# Editing an antibody against mouse FKBP10

The surface at issue lay on an FKBP-type domain of mouse peptidyl-prolyl cis-trans isomerase FKBP10, where strands bearing aromatic side chains met loops rich in polar and charged residues.

Target sequence: GDFIRYHYNCSLLDGTRLFSSHDYEAPQEITLGANKVIEGLDRGLQGMCVGERRQLIVPPHLAHGENGARGVPGSAVLLFEVELVSRE

The binder was an antibody Fv, made of heavy chain (HC) and light chain (LC) variable domains.

Starting design: VH: QVQLVQSGAEVKKPGASVKVSCKAFGYTSLAYTIHWVRQAPGQGLEWVGWILFRDGETNYAQKFQGRVTMTRDTSISTAYMELSRLRSDDTAVYYCARSELRNTLNTYLHYWGQGTMVTVSS VL: DIQMTQSPSSVSASVGDRVTIACRASQSIDVWVNWYQQRPGKAPQLLIYAADDLRSGVPSRFSGSGSGTDFTLTINSLQPEDFATYYCQQGKSQTLTFGGGTKLEIK

Predicted starting complex, target first:
């Protein structure tokens, strides 16, 4: 339920970089548990302390599934590196 | 801030082709999709298709299959839409718009070009 | 394709009024609806994404709500710059579709 700001880098397990919040002008802002990001990321952000960094390995059923998305292959396992910037 | 600048207005005859360009400024990431959306005079918005800028993958609305080709040149940050066998009902403003590859399932069009008027008249 | 039905097609209102615009999807799109404002002669501009998230810089008099198939855009206390055409758009599928638009005119 908390409103958070965080940074992320997303890649495939082979190191192929997909996207990053650092490619945009500000951290991503979300309300946790509001179904606004892929489920594996929402779960992985739970309980983080401000300034904490985590590595998340997200299976496809908690991400973009077997069909994938624009720029994400089907059945992809995603590696996220996240940093919590703020919480309110 | 990302800016999308499109090529100028075109006047074409039925049966011709038009190629509209959309150049991105202010950002170097390739993790985005360029959409093309058209609007006939007095009408609503109609999605034409998208091109994934990094690898050139495309998806076109069924109505435009066989007549539209979308390409891009990553070295100059420019996307293109070519529409062939033009007819009078292709007269519209053609917008490019950008969606970002993000960790959401939602696709939204955050940045829009100024639009390119294409007029098809005999 | 997922069809988006927008109502009303037009509305006349005065500065200071509250206006609500509805959008219905032909199947569930969870919260993946986005709203755009298009002023005459201008490109559309993103207003709200994911049903209720305001784009940075959008005034708080704009709000969105809904989930599943039924969504609304509300403009509280209309200002002169709000007279424009508004479009909803589903962002769930690989193909994008827009509502037919709602033209908001000064009474």
């Amino acid at each position: 339920g908390d409103f958070i700001r965080y940074h992320y880098n997303c890649s495939l397990l082979d190191g192929t970089r997909l996207f990053s919040s650092h490619d945009y002008e500000a951290p991503q802002e979300i309300t946790l548990g509001a179904n606004k990001v892929i489920e594996g990321l929402d779960r992985g952000l739970q309980g983080m302390c401000v300034g904490e960094r985590r590595q998340l390995i997200v299976p496809p059923h908690l991400a973009h599934g077997e069909n994938g998305a624009r720029g994400v292959p089907g059945s992809a396992v995603l590696l996220f590196e996240v940093e919590l910037v703020s919480r309110e | 801030q990302v800016q999308l600048v499109q090529s100028g207005a075109e006047v074409k005859k039925p049966g011709a082709s038009v190629k509209v360009s959309c150049k991105a400024f202010g950002y170097t990431s390739l993790a985005y999709t360029i959409h093309w959306v058209r609007q006939a005079p007095g009408q609503g918005l109609e999605w034409v298709g998208w091109i994934l800028f990094r690898d050139g993958e495309t998806n076109y609305a069924q109505k435009f299959q066989g007549r539209v080709t979308m390409t891009r040149d990553t070295s100059i940050s420019t996307a293109y839409m070519e529409l062939s066998r033009l007819r009078s009902d292709d007269t519209a403003v053609y917008y490019c718009a950008r969606s970002e590859l993000r960790n959401t399932l939602n696709t939204y069009l955050h940045y829009w070009g100024q639009g390119t008027m294409v007029t098809v008249s005999s | 394709d997922i069809q988006m039905t927008q109502s009303p097609s037009s509305v006349s209102a005065s500065v200071g009024d509250r206006v609500t615009i509805a959008c219905r999807a032909s199947q569930s799109i969870d919260v993946w609806v986005n709203w755009y404002q298009q002023r005459p002669g201008k490109a559309p501009q993103l207003l709200i994404y994911a049903a209720d998230d305001l784009r940075s810089g959008v005034p708080s008099r704009f709000s969105g709500s809904g989930s599943g198939t039924d969504f609304t855009l509300t403009i509280n206390s209309l200002q002169p710059e709000d007279f424009a055409t508004y479009y909803c758009q589903q962002g769930k599928s690989q193909t994008l579709t827009f509502g037919g638009g709602t033209k908001l005119e000064i009474k």

Numbering ran sequentially along each chain, not by an antibody scheme. All structures and changes in binding came from computation, not measurement. Each round edited the best design so far, called the reference. The first reference, the starting design, could not be placed reliably on the target.

## Round 1: HC L52Q+R102D+T104W

These edits made a CDR-H2 leucine polar, reversed a CDR-H3 charge and added a bulky ring nearby. What the old residues touched was unknown. The variant's predicted engagement with the target faded. It had no dependable pose either, so no contact could explain the loss.

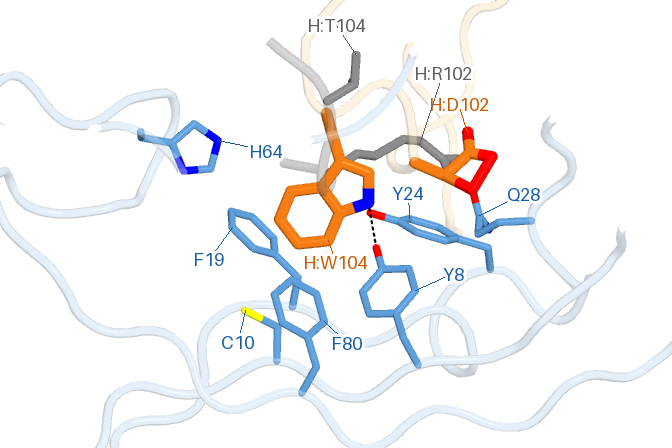
HC T104W and R102D near target F19, Y24 and H64, with old side chains gray, new ones orange and target residues blue. Dashes in these pictures mark polar contacts in a single prediction; the discussion ignores those that don't recur across predictions.

## Round 2: HC T33W + LC D53Q

A small CDR-H1 threonine became tryptophan, and a CDR-L2 aspartate lost its charge; neither had known partners. Carrying these edits, the modelled complex appeared less stable than the reference. Its placement stayed uncertain, and both edits were dropped.

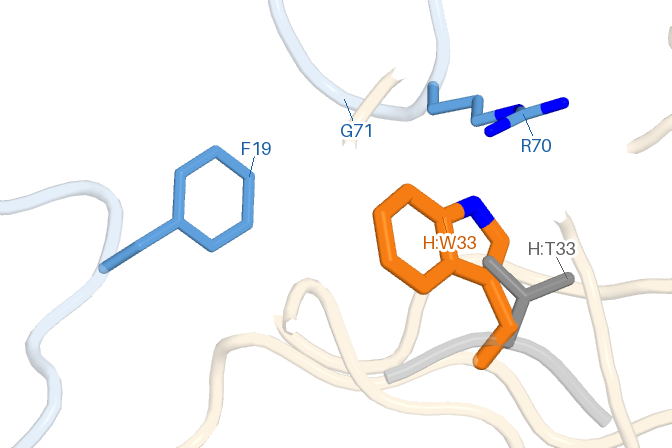
HC T33W with target F19, R70 and G71.

## Round 3: HC W50Y+E100L+L101I

Still without known contacts, the binder exchanged one ring for a smaller one, an acid for leucine, and a leucine for its isomer. The model said this weakened the interface. No trustworthy pose emerged to show why.

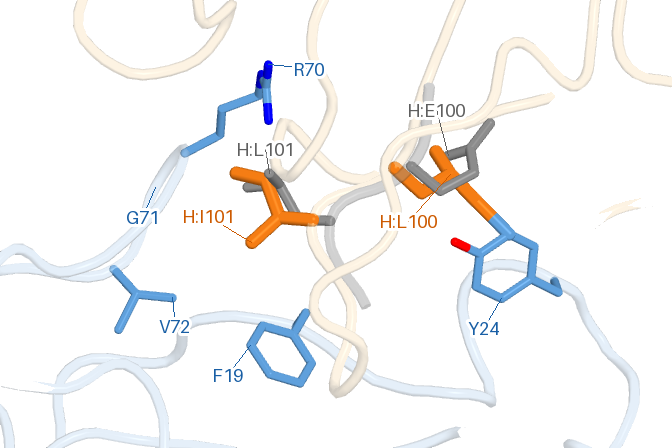
HC L101I and E100L with target F19, Y24 and R70.

## Round 4: HC T33Y+N103W+L105Y

Aromatics replaced smaller CDR-H1 and CDR-H3 residues whose partners were unresolved. The predicted effect on binding, judged against the reference, was a reduction. Large rings can bury much surface when they fit, but these left the pose unsettled.

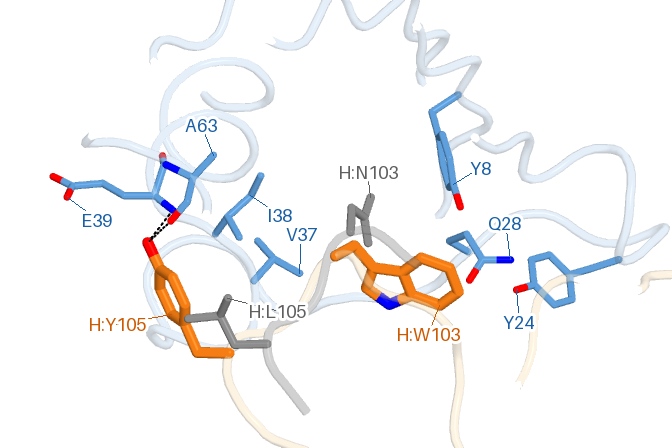
HC N103W and L105Y with target Y8, Q28, V37 and I38.

## Round 5: HC E100L+R102I+N103I + LC A50E

Polar CDR-H3 residues, their contacts undefined, became hydrophobic, while CDR-L2 gained an acid. This variant was predicted to engage the target more weakly. The greasier loop brought no clear docking arrangement, and the cause stayed unknown.

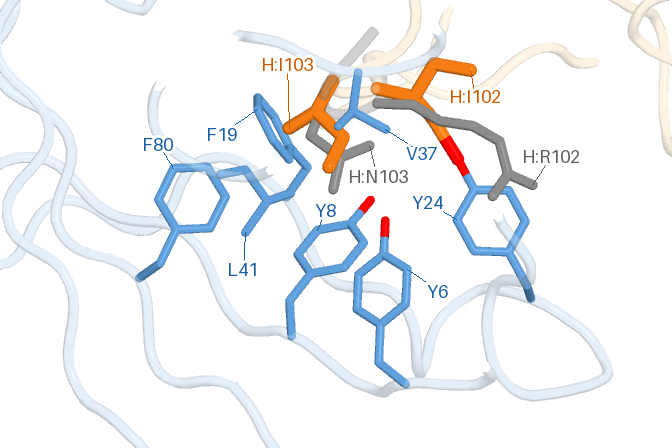
HC N103I and R102I with target Y8, F19, Y24 and F80.

## Round 6: HC Y27L+R102V + LC A50W

Aliphatic residues replaced an HC tyrosine and arginine, and an LC alanine grew into tryptophan. None had assignable contacts. The computed complex appeared less stable than the reference. Its geometry was again doubtful, and the starting design was retained.

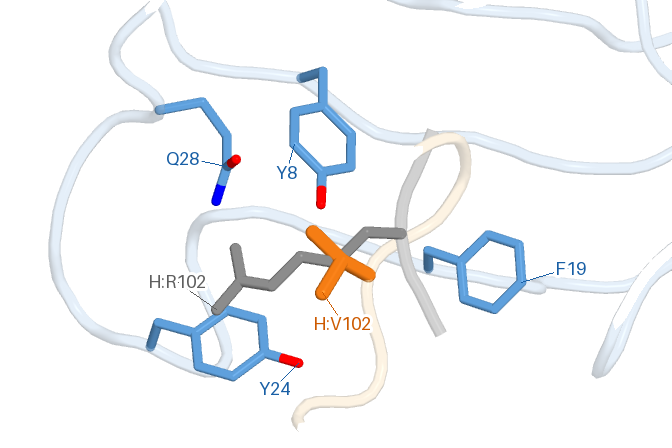
HC R102V with target Y8, F19, Y24 and Q28.

## Round 7: HC L30R+Y32M+T33D

CDR-H1, whose contacts were likewise unknown, gained a positive and a negative charge and traded a ring for methionine. The model said these edits greatly strengthened the interface, and the variant became the reference.

A pose could now be read. HC D33 formed a salt bridge with target R70, while HC R30 and M32 made no consistent contact. The charge pair plausibly anchored the antibody as the tryptophan and tyrosine tried at HC 33 could not, although no variant isolated that edit.

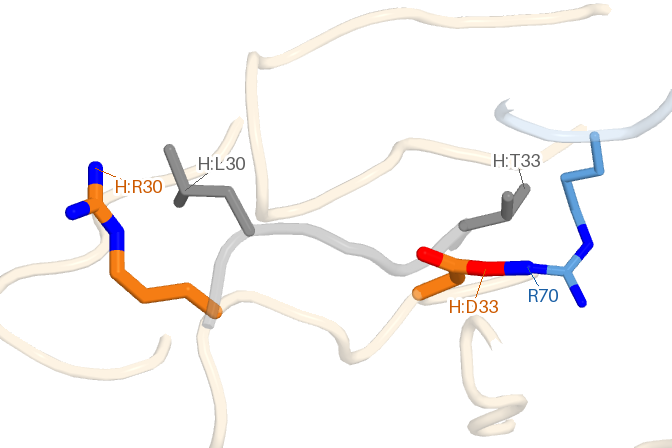
HC T33D and L30R with target R70.

## Round 8: HC A31S+E100D + LC I29V

Before these conservative edits, HC A31 rested against target D23 and Y24. HC E100 touched target Y24 and made a backbone hydrogen bond to R70, while LC I29 had no regular partner. The computed effect on binding was a reduction, so the reference stood.

HC S31 added hydrogen bonds to target D23 and Y24, and HC D100 kept the glutamate's contacts. Target R70 lost its packing with HC L52 but gained some with HC D33. These contacts did not readily explain the decline.

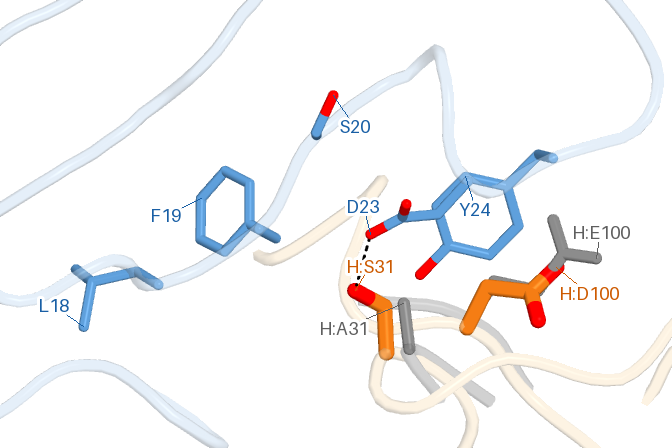
HC A31S and E100D with target F19, D23 and Y24.

## Round 9: HC E100M+R102Q+L105A + LC D52R

HC E100 and R102 both lay against target Y24, with the arginine also hydrogen bonding to target Q28. HC L105 covered target V37 and I38, and LC D52 formed a salt bridge with target K36. The variant's predicted engagement faded, and it was discarded.

HC M100 preserved the old contacts, but HC Q102 and A105 only grazed the target, and LC R52 set a positive charge beside target K36. Lost packing and the reversed charge probably shared the cost.

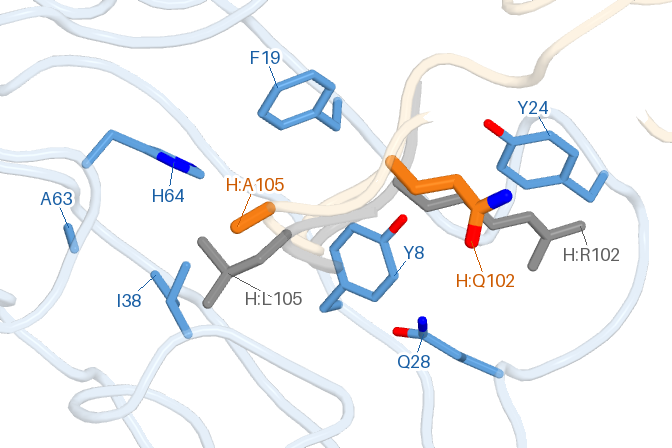
HC R102Q and L105A with target Y24, Q28, I38 and H64.

## Round 10: HC A31F + LC V31Y

Rings replaced HC A31, which touched target D23 and Y24, and LC V31, which touched target K36. The modelled complex appeared about as stable as the reference, which was kept.

HC F31 spread over target L18, F19, S20 and D23, and LC Y31 stayed on target K36. However, HC L52 left target R70, and HC R30 approached the similarly charged target R17. Gains and losses may have cancelled.

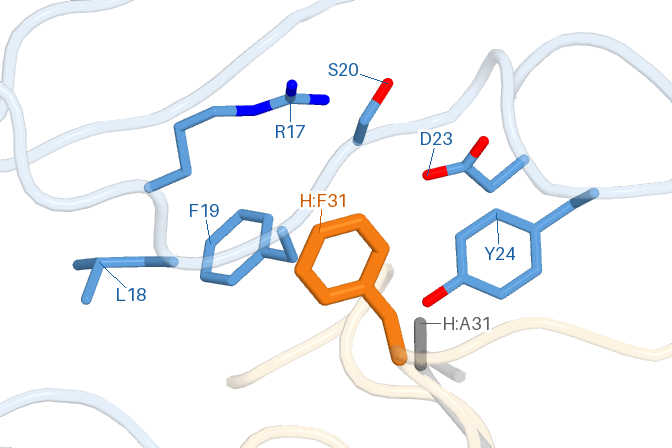
HC A31F with target L18, F19, S20 and D23.

## Round 11: HC A31S + LC R55H

Serine again replaced the HC alanine beside target D23 and Y24, now alongside an edit at LC R55, which had no lasting target contact. The model said the pair slightly strengthened the interface, and both were carried forward.

HC S31 kept the packing and hydrogen bonded to target D23 and, through backbone, Y24. Target R70 gained packing from HC D33 and a backbone hydrogen bond from HC N103. The hydroxyl may have helped, but round 8 suggested that any benefit depended on accompanying edits.

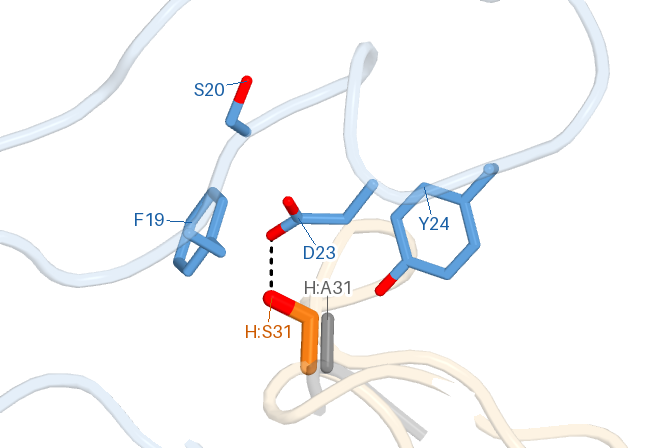
HC A31S with target S20, D23 and Y24.

## Round 12: HC S31A+T104Y

HC S31, hydrogen bonded to target D23, reverted to alanine. Tyrosine replaced HC T104, which touched target F19 and hydrogen bonded to H64. The predicted effect on binding was a reduction, leaving the reference unchanged.

HC Y104 kept those partners and reached target A69 and V72. Yet the serine's bond to target D23 vanished, and target R70 lost packing from HC D33 and backbone hydrogen bonds from HC E100 and N103. In this orientation, the ring may have disturbed the grip on that arginine.

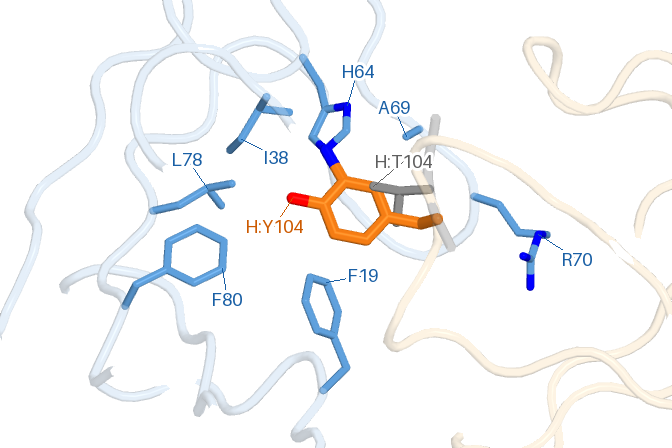
HC T104Y with target F19, H64, A69 and R70.

## Round 13: HC S31A+T104Y + LC D30N+V31K

The same HC edits were joined by changes in CDR-L1, where LC D30 had no persistent contact and LC V31 leaned on target K36. The variant's predicted engagement intensified, and it became the reference.

HC Y104 now lay on target Q28 and V37 and hydrogen bonded to the E29 backbone. HC N103 settled against target Y8 and F80, and HC S99 hydrogen bonded to target R70. Only the LC pair distinguished this variant from round 12, so it apparently favored a different fit. Its own contacts did not explain how, since LC K31 sat near the like charge of target K36.

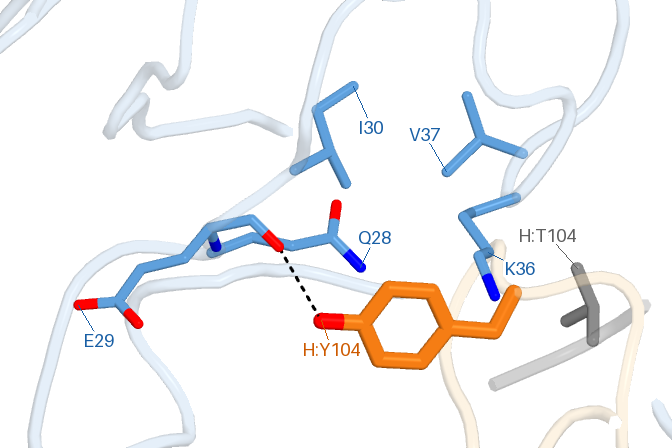
HC T104Y with target Q28, E29 and V37, the old binder laid onto the new pose.

## Round 14: HC S29G+L101V

Both edits shortened side chains. HC S29 had touched target D23 and hydrogen bonded to its backbone, while HC L101 met target F19 and made a backbone hydrogen bond to Y24. The computed complex appeared less stable than the reference and was set aside.

HC V101 retained the leucine's contacts, but HC G29 merely brushed target D23, and HC S99 lost its bond to target R70. Missing hydrogen bonds and glycine's flexibility were plausible causes.

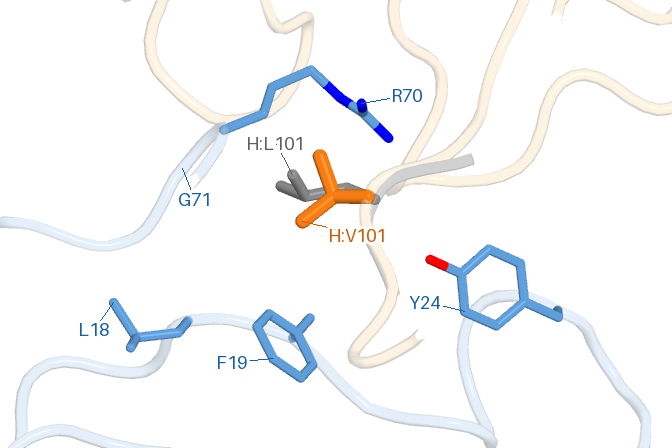
HC L101V with target F19, Y24 and R70.

## Round 15: HC S99D+L101Y+R102Y+N103F

An acid replaced HC S99, a partner of target R70. Rings replaced HC L101 on target F19, HC R102 on target Y24, and HC N103, which touched target Y8, L41 and F80 and hydrogen bonded to Q28. The model said these edits weakened the interface.

HC D99 formed a salt bridge with target R70, both tyrosines met target Y24, and HC F103 nestled among the target's aromatics. But HC L52 and E100 lost their hold on target R70, and the hydrogen bond to target Q28 disappeared. The added bulk may have displaced a loop that already fitted.

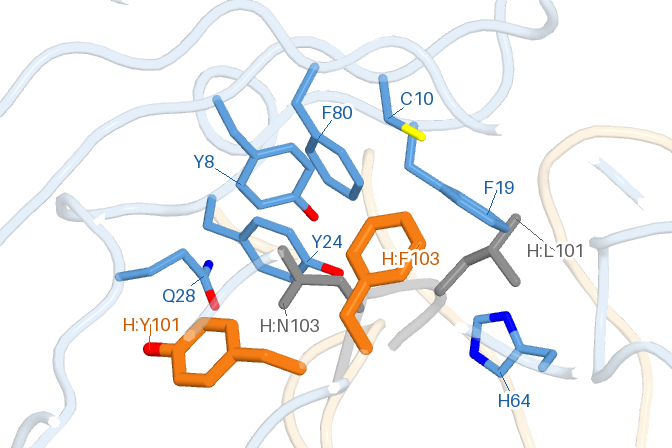
HC N103F and L101Y with target Y8, F19, Y24 and F80.

## The resulting design

The round 13 design was the overall best, with predicted binding far better than the start and a moderately confident interface. It carried HC L30R+Y32M+T33D+T104Y and LC D30N+V31K+R55H.

Final design: VH: QVQLVQSGAEVKKPGASVKVSCKAFGYTSRAMDIHWVRQAPGQGLEWVGWILFRDGETNYAQKFQGRVTMTRDTSISTAYMELSRLRSDDTAVYYCARSELRNYLNTYLHYWGQGTMVTVSS VL: DIQMTQSPSSVSASVGDRVTIACRASQSINKWVNWYQQRPGKAPQLLIYAADDLHSGVPSRFSGSGSGTDFTLTINSLQPEDFATYYCQQGKSQTLTFGGGTKLEIK

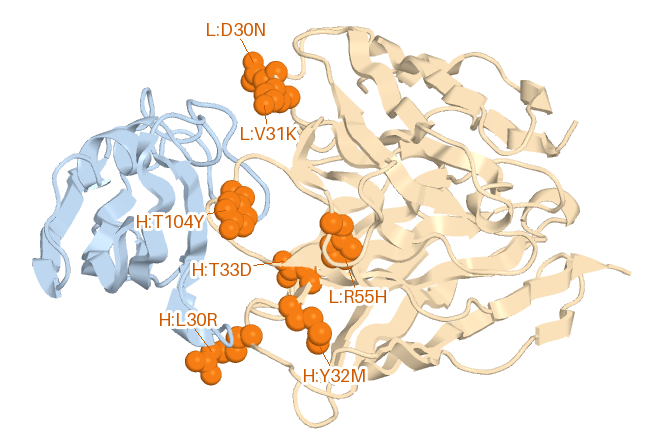
The whole final complex, with the target pale blue, the binder pale orange and side chains that differ from the start as orange spheres.

## What the target wanted from a binder

The predictions favored surrounding target R70 with an acid at HC 33, hydrophobic support from HC W50 and L52, and hydroxyls at HC 99 and 107. Target D23 suited serine at HC 29 and arginine at HC 30, which formed a salt bridge with it in the final pose. HC 31 was more permissive.

In CDR-H3, the favored pattern mixed leucines at HC 101 and 105, against target F19 and V37/I38 respectively, with polar HC E100, R102 and N103. Tyrosine at HC 104 was favored only alongside the CDR-L1 edits. Target K36 paired with a CDR-L2 acid, LC D53 in the final pose, and lay against LC W32.

Since edits came in groups, the warnings applied to combinations. The predictions disfavored loading CDR-H3 with rings or other hydrophobic residues, trimming side chains already in contact, reversing an acid near target K36, and gaining new contacts at the expense of those around target R70.